Mutations in a nanobody designed against the endoribonuclease YbeY

The nanobody covered a surface of YbeY, from Thermoanaerobacteraceae, formed by one face of a helix, the neighbouring strands and their loops. Aromatic and aliphatic side chains lay there among arginines and acidic residues. All structures here were computed, and each change in binding reflects a structure prediction model's assessment of the interface rather than a measurement.

Target sequence: MTVIVQNRQEKVKVENGWLSAVRRAAELTLDLLGPKREVEVGITLLDDDGIRELNRRYRGKDAPTNVLAFPMGEEDPPVLLLGDVVISLETARSEAEEEGKEIEEKLAHLTVHGVLHLLGYDHETDAEEALMREKEEAVLAMWRRERAG

Starting nanobody: QVQLVESGGGLVQAGGSLRLSCAASGRTSDLLIMGWFRQAPGKEREFVAAIILVVGITYYADSVKGRFTISRDNAKNTVYLQMNSLKPEDTAVYYCAALDPDTPTGLRPSSFNYWGQGTQVTVSS

Numbering runs sequentially along each chain, without an antibody scheme. At the start, the binder's CDR1 lay along the target helix at Arg56, Arg57 and Tyr58. CDR2 reached from that helix across the strands to Arg8, while CDR3 extended from the helix to the loop bearing Met72 and Glu74. Each mutant was made from, and compared with, the best design so far, called the reference.

The first mutation modelled was I52L, in CDR2, and it appeared to enhance binding. The binder's Ile52 had rested against target Phe70, and leucine kept that contact. Moving the branch one carbon outward may have improved the fit against the ring. This mutant became the reference.

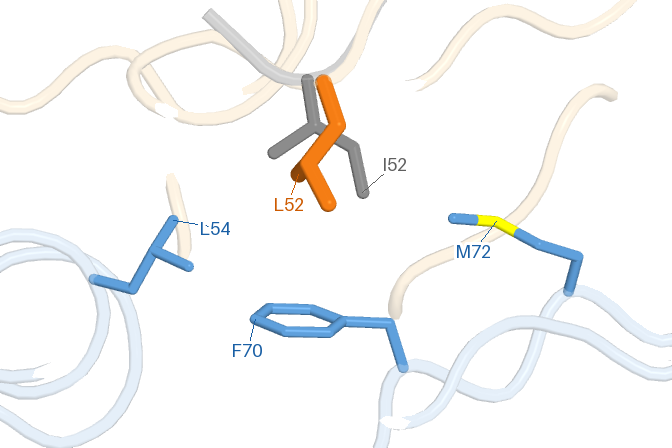
I52L beside target Leu54, Phe70 and Met72, with the old side chain gray, the new one orange and target residues blue. The close-ups each come from a single predicted structure, whose polar contacts are dashed; a bond that most other predictions lack is treated as absent in the text.

The binder with P101Q, in CDR3, was expected to bind far less avidly than the reference. Glutamine still met target Arg57 and Tyr58, as proline had, but the binder's Ile57 lost touch with target Asp84. Proline's rigid ring may have been holding the loop in a useful shape.

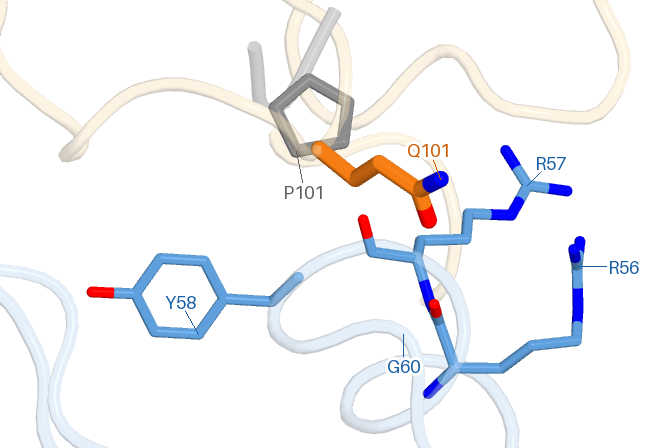
P101Q with target Arg56, Arg57, Tyr58 and Gly60.

Scoring placed G56A, in CDR2, about level with the reference. The backbone at this position hydrogen-bonded to target Arg8 with either residue, so the added methyl group seemed to be tolerated. It was not kept at this point.

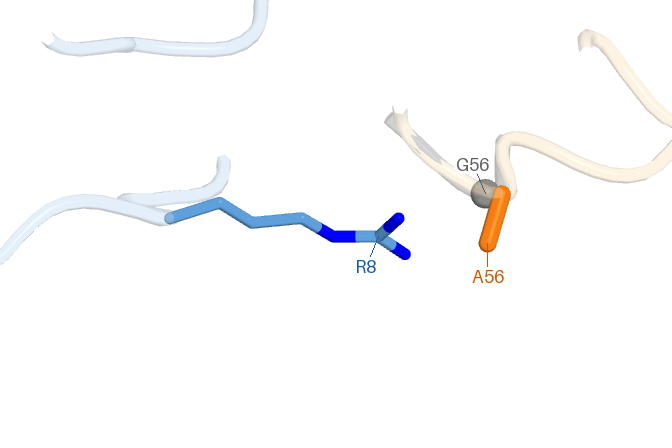
G56A with target Arg8.

The S29Q mutant, altered in CDR1, was predicted to keep roughly the affinity of the reference. Both serine and glutamine hydrogen-bonded through the backbone to target Arg56 and Arg57, which probably left the side chain with little influence. Serine stayed.

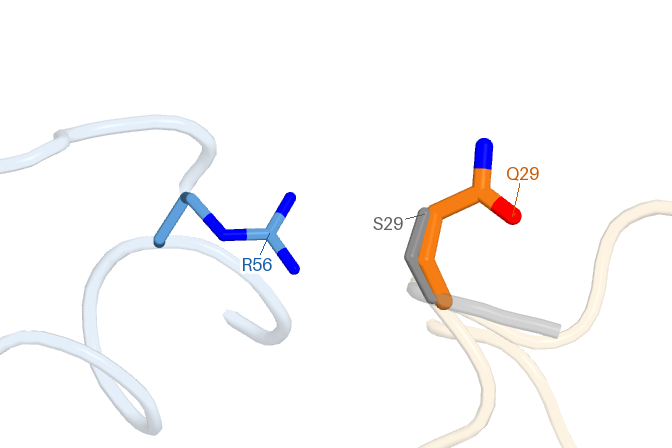
S29Q with target Arg56.

When Y59L was modelled in CDR2, it appeared to impair binding severely. Tyrosine had lain against target Met72 and Asp84 and hydrogen-bonded to the latter, whereas the mutant could not be placed reliably on the target. Leucine offers a carboxylate no hydrogen bond, a plausible cause of the loss.

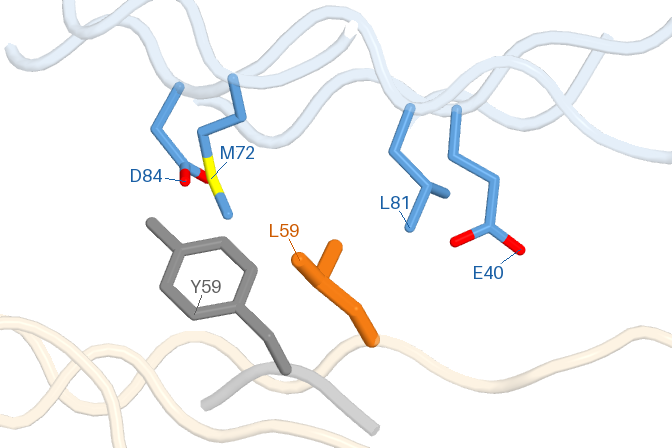
Y59L with target Glu40, Met72, Leu81 and Asp84.

With P104K in CDR3, the binder was expected to bind more avidly than the reference. Neither proline nor lysine touched the target consistently. Elsewhere, the binder's Pro101 lost contact with target Arg57, and its Arg108 lost a hydrogen bond to the backbone of target Gly73. The contacts did not explain the gain, but the mutant became the reference.

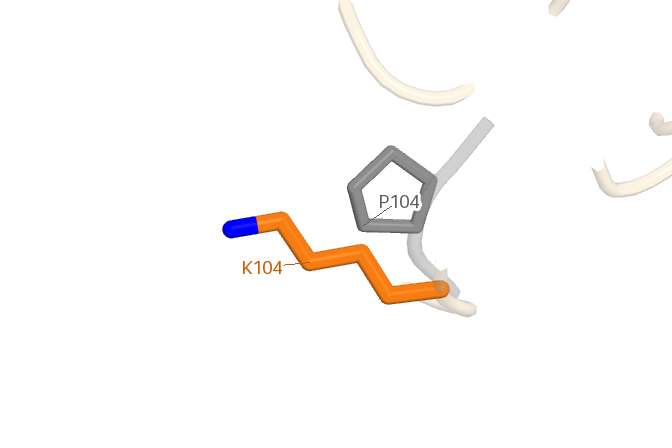
P104K, with no target residue close enough to be drawn.

T103G, next door in CDR3, scored about level with the new reference. Neither threonine nor glycine made lasting contact with the target, so removing the side chain apparently cost little. The reference was unchanged.

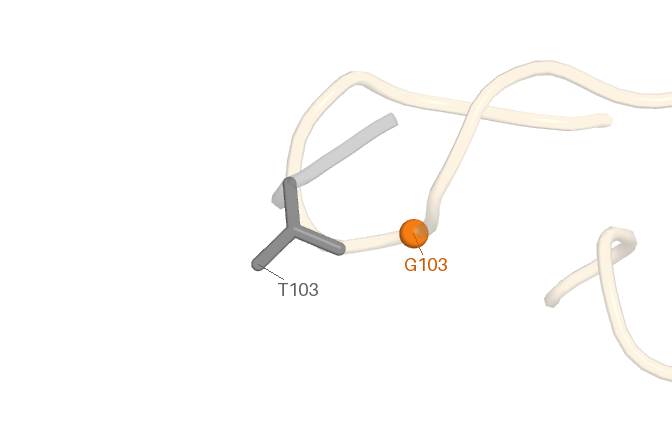
T103G, with the old binder laid onto the new pose and no target residue close enough to be drawn.

The I33L mutant, in CDR1, was predicted to retain about the same affinity. Both isomers leaned on target Met72, whose flexible, nonpolar side chain could presumably accommodate either shape. This mutation was also set aside.

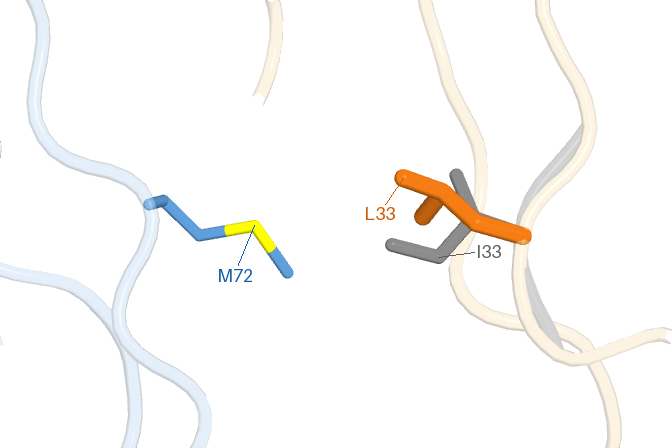
I33L with target Met72.

Modelling I57N, in CDR2, suggested weaker binding. Isoleucine had sat against target Asp84, while asparagine formed hydrogen bonds to target Arg8, Thr44 and Asp84. Such bonds must repay the cost of stripping water from polar groups, and here they may not have made up for the lost isoleucine packing.

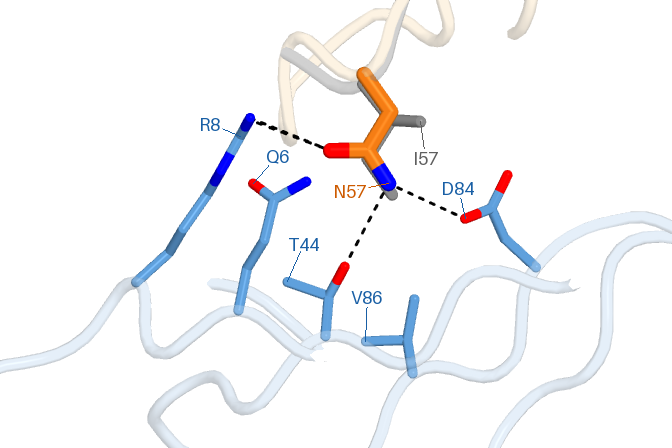
I57N with target Gln6, Arg8, Thr44, Asp84 and Val86.

The binder combining I33L, G56A and T103G was expected to bind more avidly than the reference. Its Leu33 stayed on target Met72, Ala56 only grazed target Arg8 where glycine had made a backbone hydrogen bond, and Gly103 now brushed target Tyr58. Each mutation had been roughly neutral alone, so none could take the credit, and the contacts offered no clear explanation. All three were carried into the new reference.

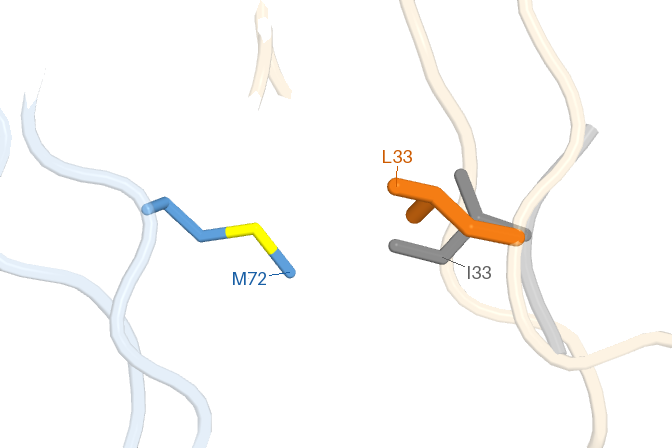
I33L, one of the combined mutations, with target Met72.

Scoring put I57P far below that reference. Proline touched target Asp84 as isoleucine had, but the salt bridge from the binder's framework Lys65 to target Glu40 disappeared. Proline restricts the backbone and lacks an amide hydrogen, so it may have distorted CDR2 and shifted how the nanobody sat.

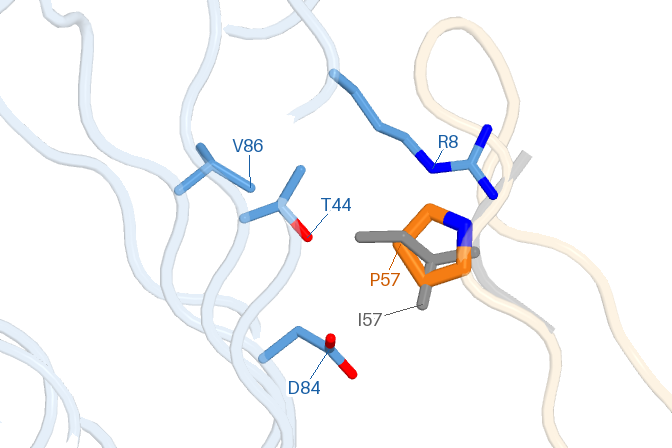
I57P with target Arg8, Thr44, Asp84 and Val86.

The mutant carrying V55F in CDR2 with P101W and G106L in CDR3 was predicted to lose much of its affinity. In the reference, Val55 had nestled against target Leu46 and Leu54, with its backbone hydrogen-bonded to Arg8. The binder's Pro101 had met target Tyr58, and its Gly106 had skimmed target Pro71 and Met72. No dependable bound arrangement emerged for the mutant. Every replacement added bulk, making crowding plausible, but no single one could be blamed.

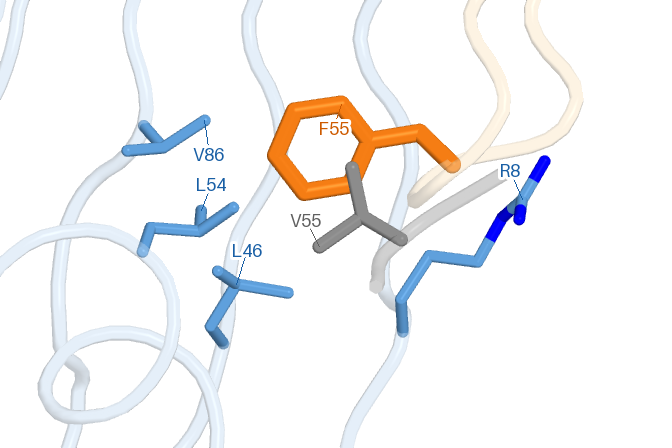
V55F, one of the combined mutations, with target Arg8, Leu46, Leu54 and Val86.

As modelled, Y59N left binding essentially unaffected. Asparagine kept the hydrogen bond to target Asp84 but gave up tyrosine's packing against Met72, Leu81 and Asp84. Elsewhere the binder's Phe47 gained contact with target Leu81, its Ile57 reached target Thr44, and its Thr105 exchanged target Met72 for Phe70. Set beside the leucine result, this suggested that the hydrogen bond mattered more than the ring, although the two mutants had different references. Tyrosine was retained.

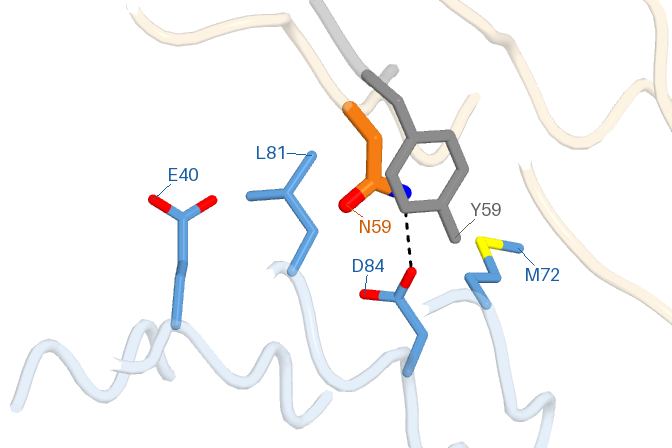
Y59N with target Glu40, Met72, Leu81 and Asp84.

The binder with V54Y, in CDR2, was expected to bind less avidly than the reference. Valine had fitted against Glu53, Leu54 and Arg57 on the target helix. Tyrosine lay against Gly50 and Glu53 instead, perhaps because it was too large for valine's niche. A new contact between the binder's Arg108 and target Glu74 evidently did not compensate.

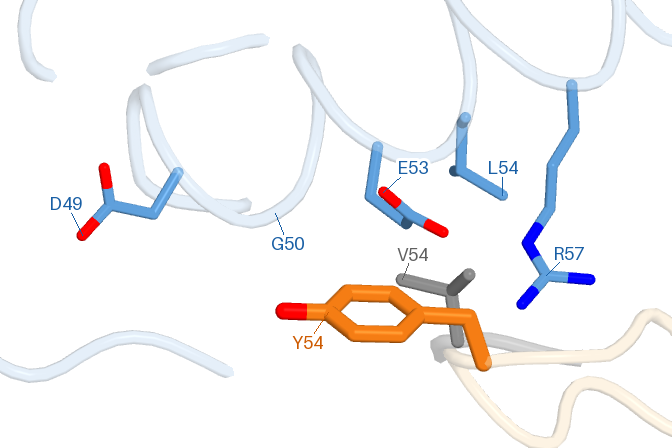
V54Y with target Asp49, Gly50, Glu53, Leu54 and Arg57.

P101V scored below the reference. Proline had been seated against target Tyr58, whereas valine made only glancing contact with Arg57 and Tyr58. Together with the glutamine mutant, this suggested that the position depended on proline's shape and rigidity, which a small nonpolar residue did not fully replace.

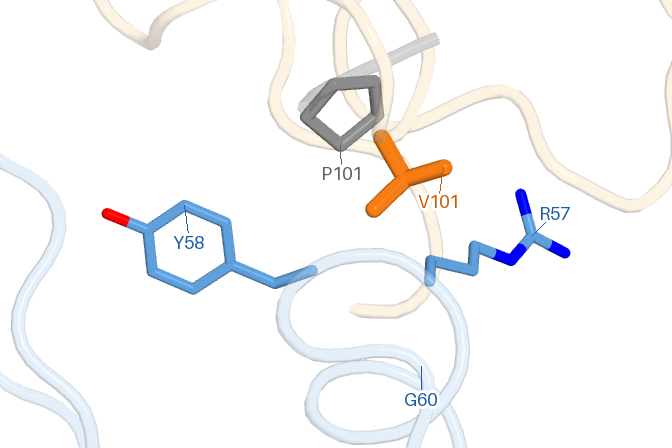
P101V with target Arg57, Tyr58 and Gly60.

The L32R mutant, in CDR1, was predicted to lose affinity sharply. Leucine had been tucked against target Tyr58 and Phe70, and with arginine the model found no convincing placement for the binder. A long, charged side chain probably suited this aromatic patch poorly.

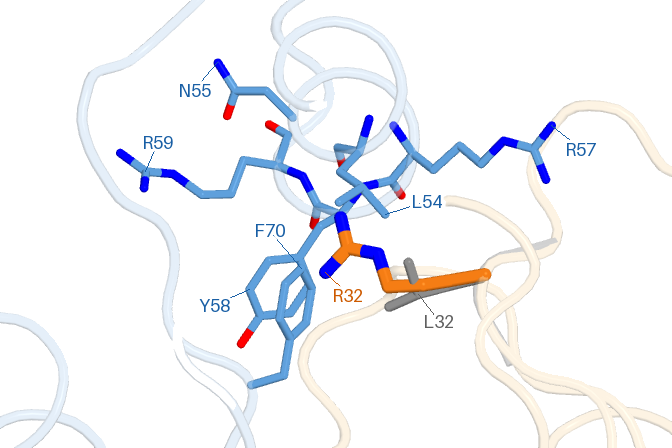
L32R laid onto the earlier design's pose, with target Leu54, Asn55, Arg57, Tyr58, Arg59 and Phe70.

Modelled at the same position, L32E also appeared to impair binding severely. Leucine's contacts with target Tyr58 and Phe70 again gave way to an uncertain complex. Since both charges fared badly, the likelier cause was loss of hydrophobic packing, along with the cost of burying a charge of either sign.

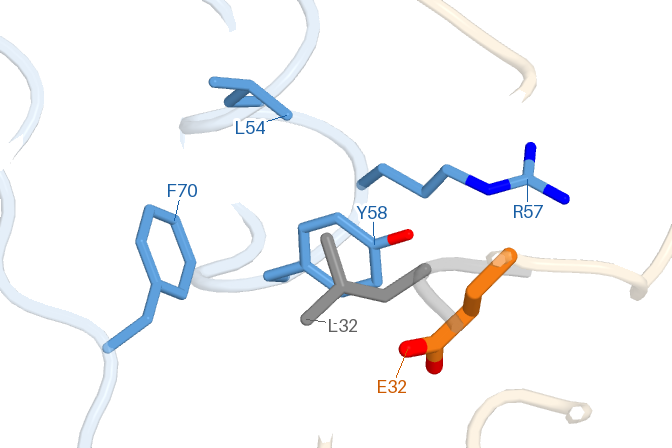
L32E with target Leu54, Arg57, Tyr58 and Phe70.

The best design overall carried I33L, I52L, G56A, T103G and P104K. It was predicted to bind far better than the starting nanobody, and its interface was modelled with confidence.

Final nanobody: QVQLVESGGGLVQAGGSLRLSCAASGRTSDLLLMGWFRQAPGKEREFVAAILLVVAITYYADSVKGRFTISRDNAKNTVYLQMNSLKPEDTAVYYCAALDPDGKTGLRPSSFNYWGQGTQVTVSS

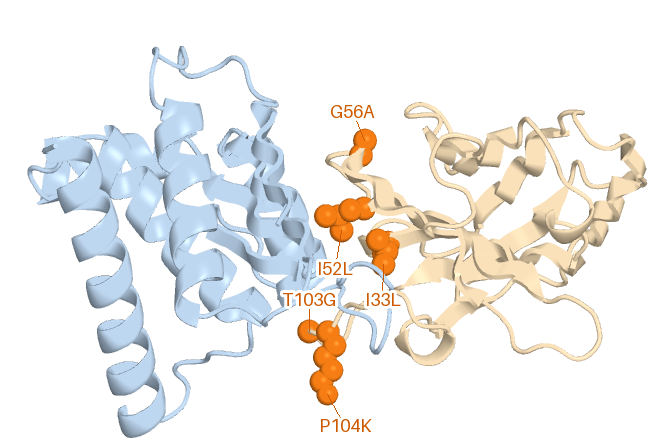
The final complex, with the target pale blue, the binder pale orange and the side chains that differ from the start as orange spheres.

On this target, the predictions favored compact nonpolar side chains over the patch formed by Leu46, Leu54, Tyr58, Phe70 and Met72. In the binder, that meant leucine at 32 and 52, leucine or isoleucine at 33, valine at 54 and proline at 101, with Val55 also covering the patch. Near target Asp84, they favored isoleucine at binder position 57 and a hydrogen-bonding side chain, tyrosine or asparagine, at 59.

Around this core, the final model retained backbone hydrogen bonds from binder residues 29 and 31 to the helix arginines and from 55 to target Arg8. Binder Asp30 and Lys65 formed salt bridges with target Arg56 and Glu40, and binder Thr105 and Leu107 covered target Met72, though none of those four was varied. Binder positions 29, 56, 103 and 104 accepted the changes tried. The predictions argued against charge at 32, a large ring at 54, asparagine or proline at 57, leucine at 59, replacing Pro101, and enlarging 55, 101 and 106 together.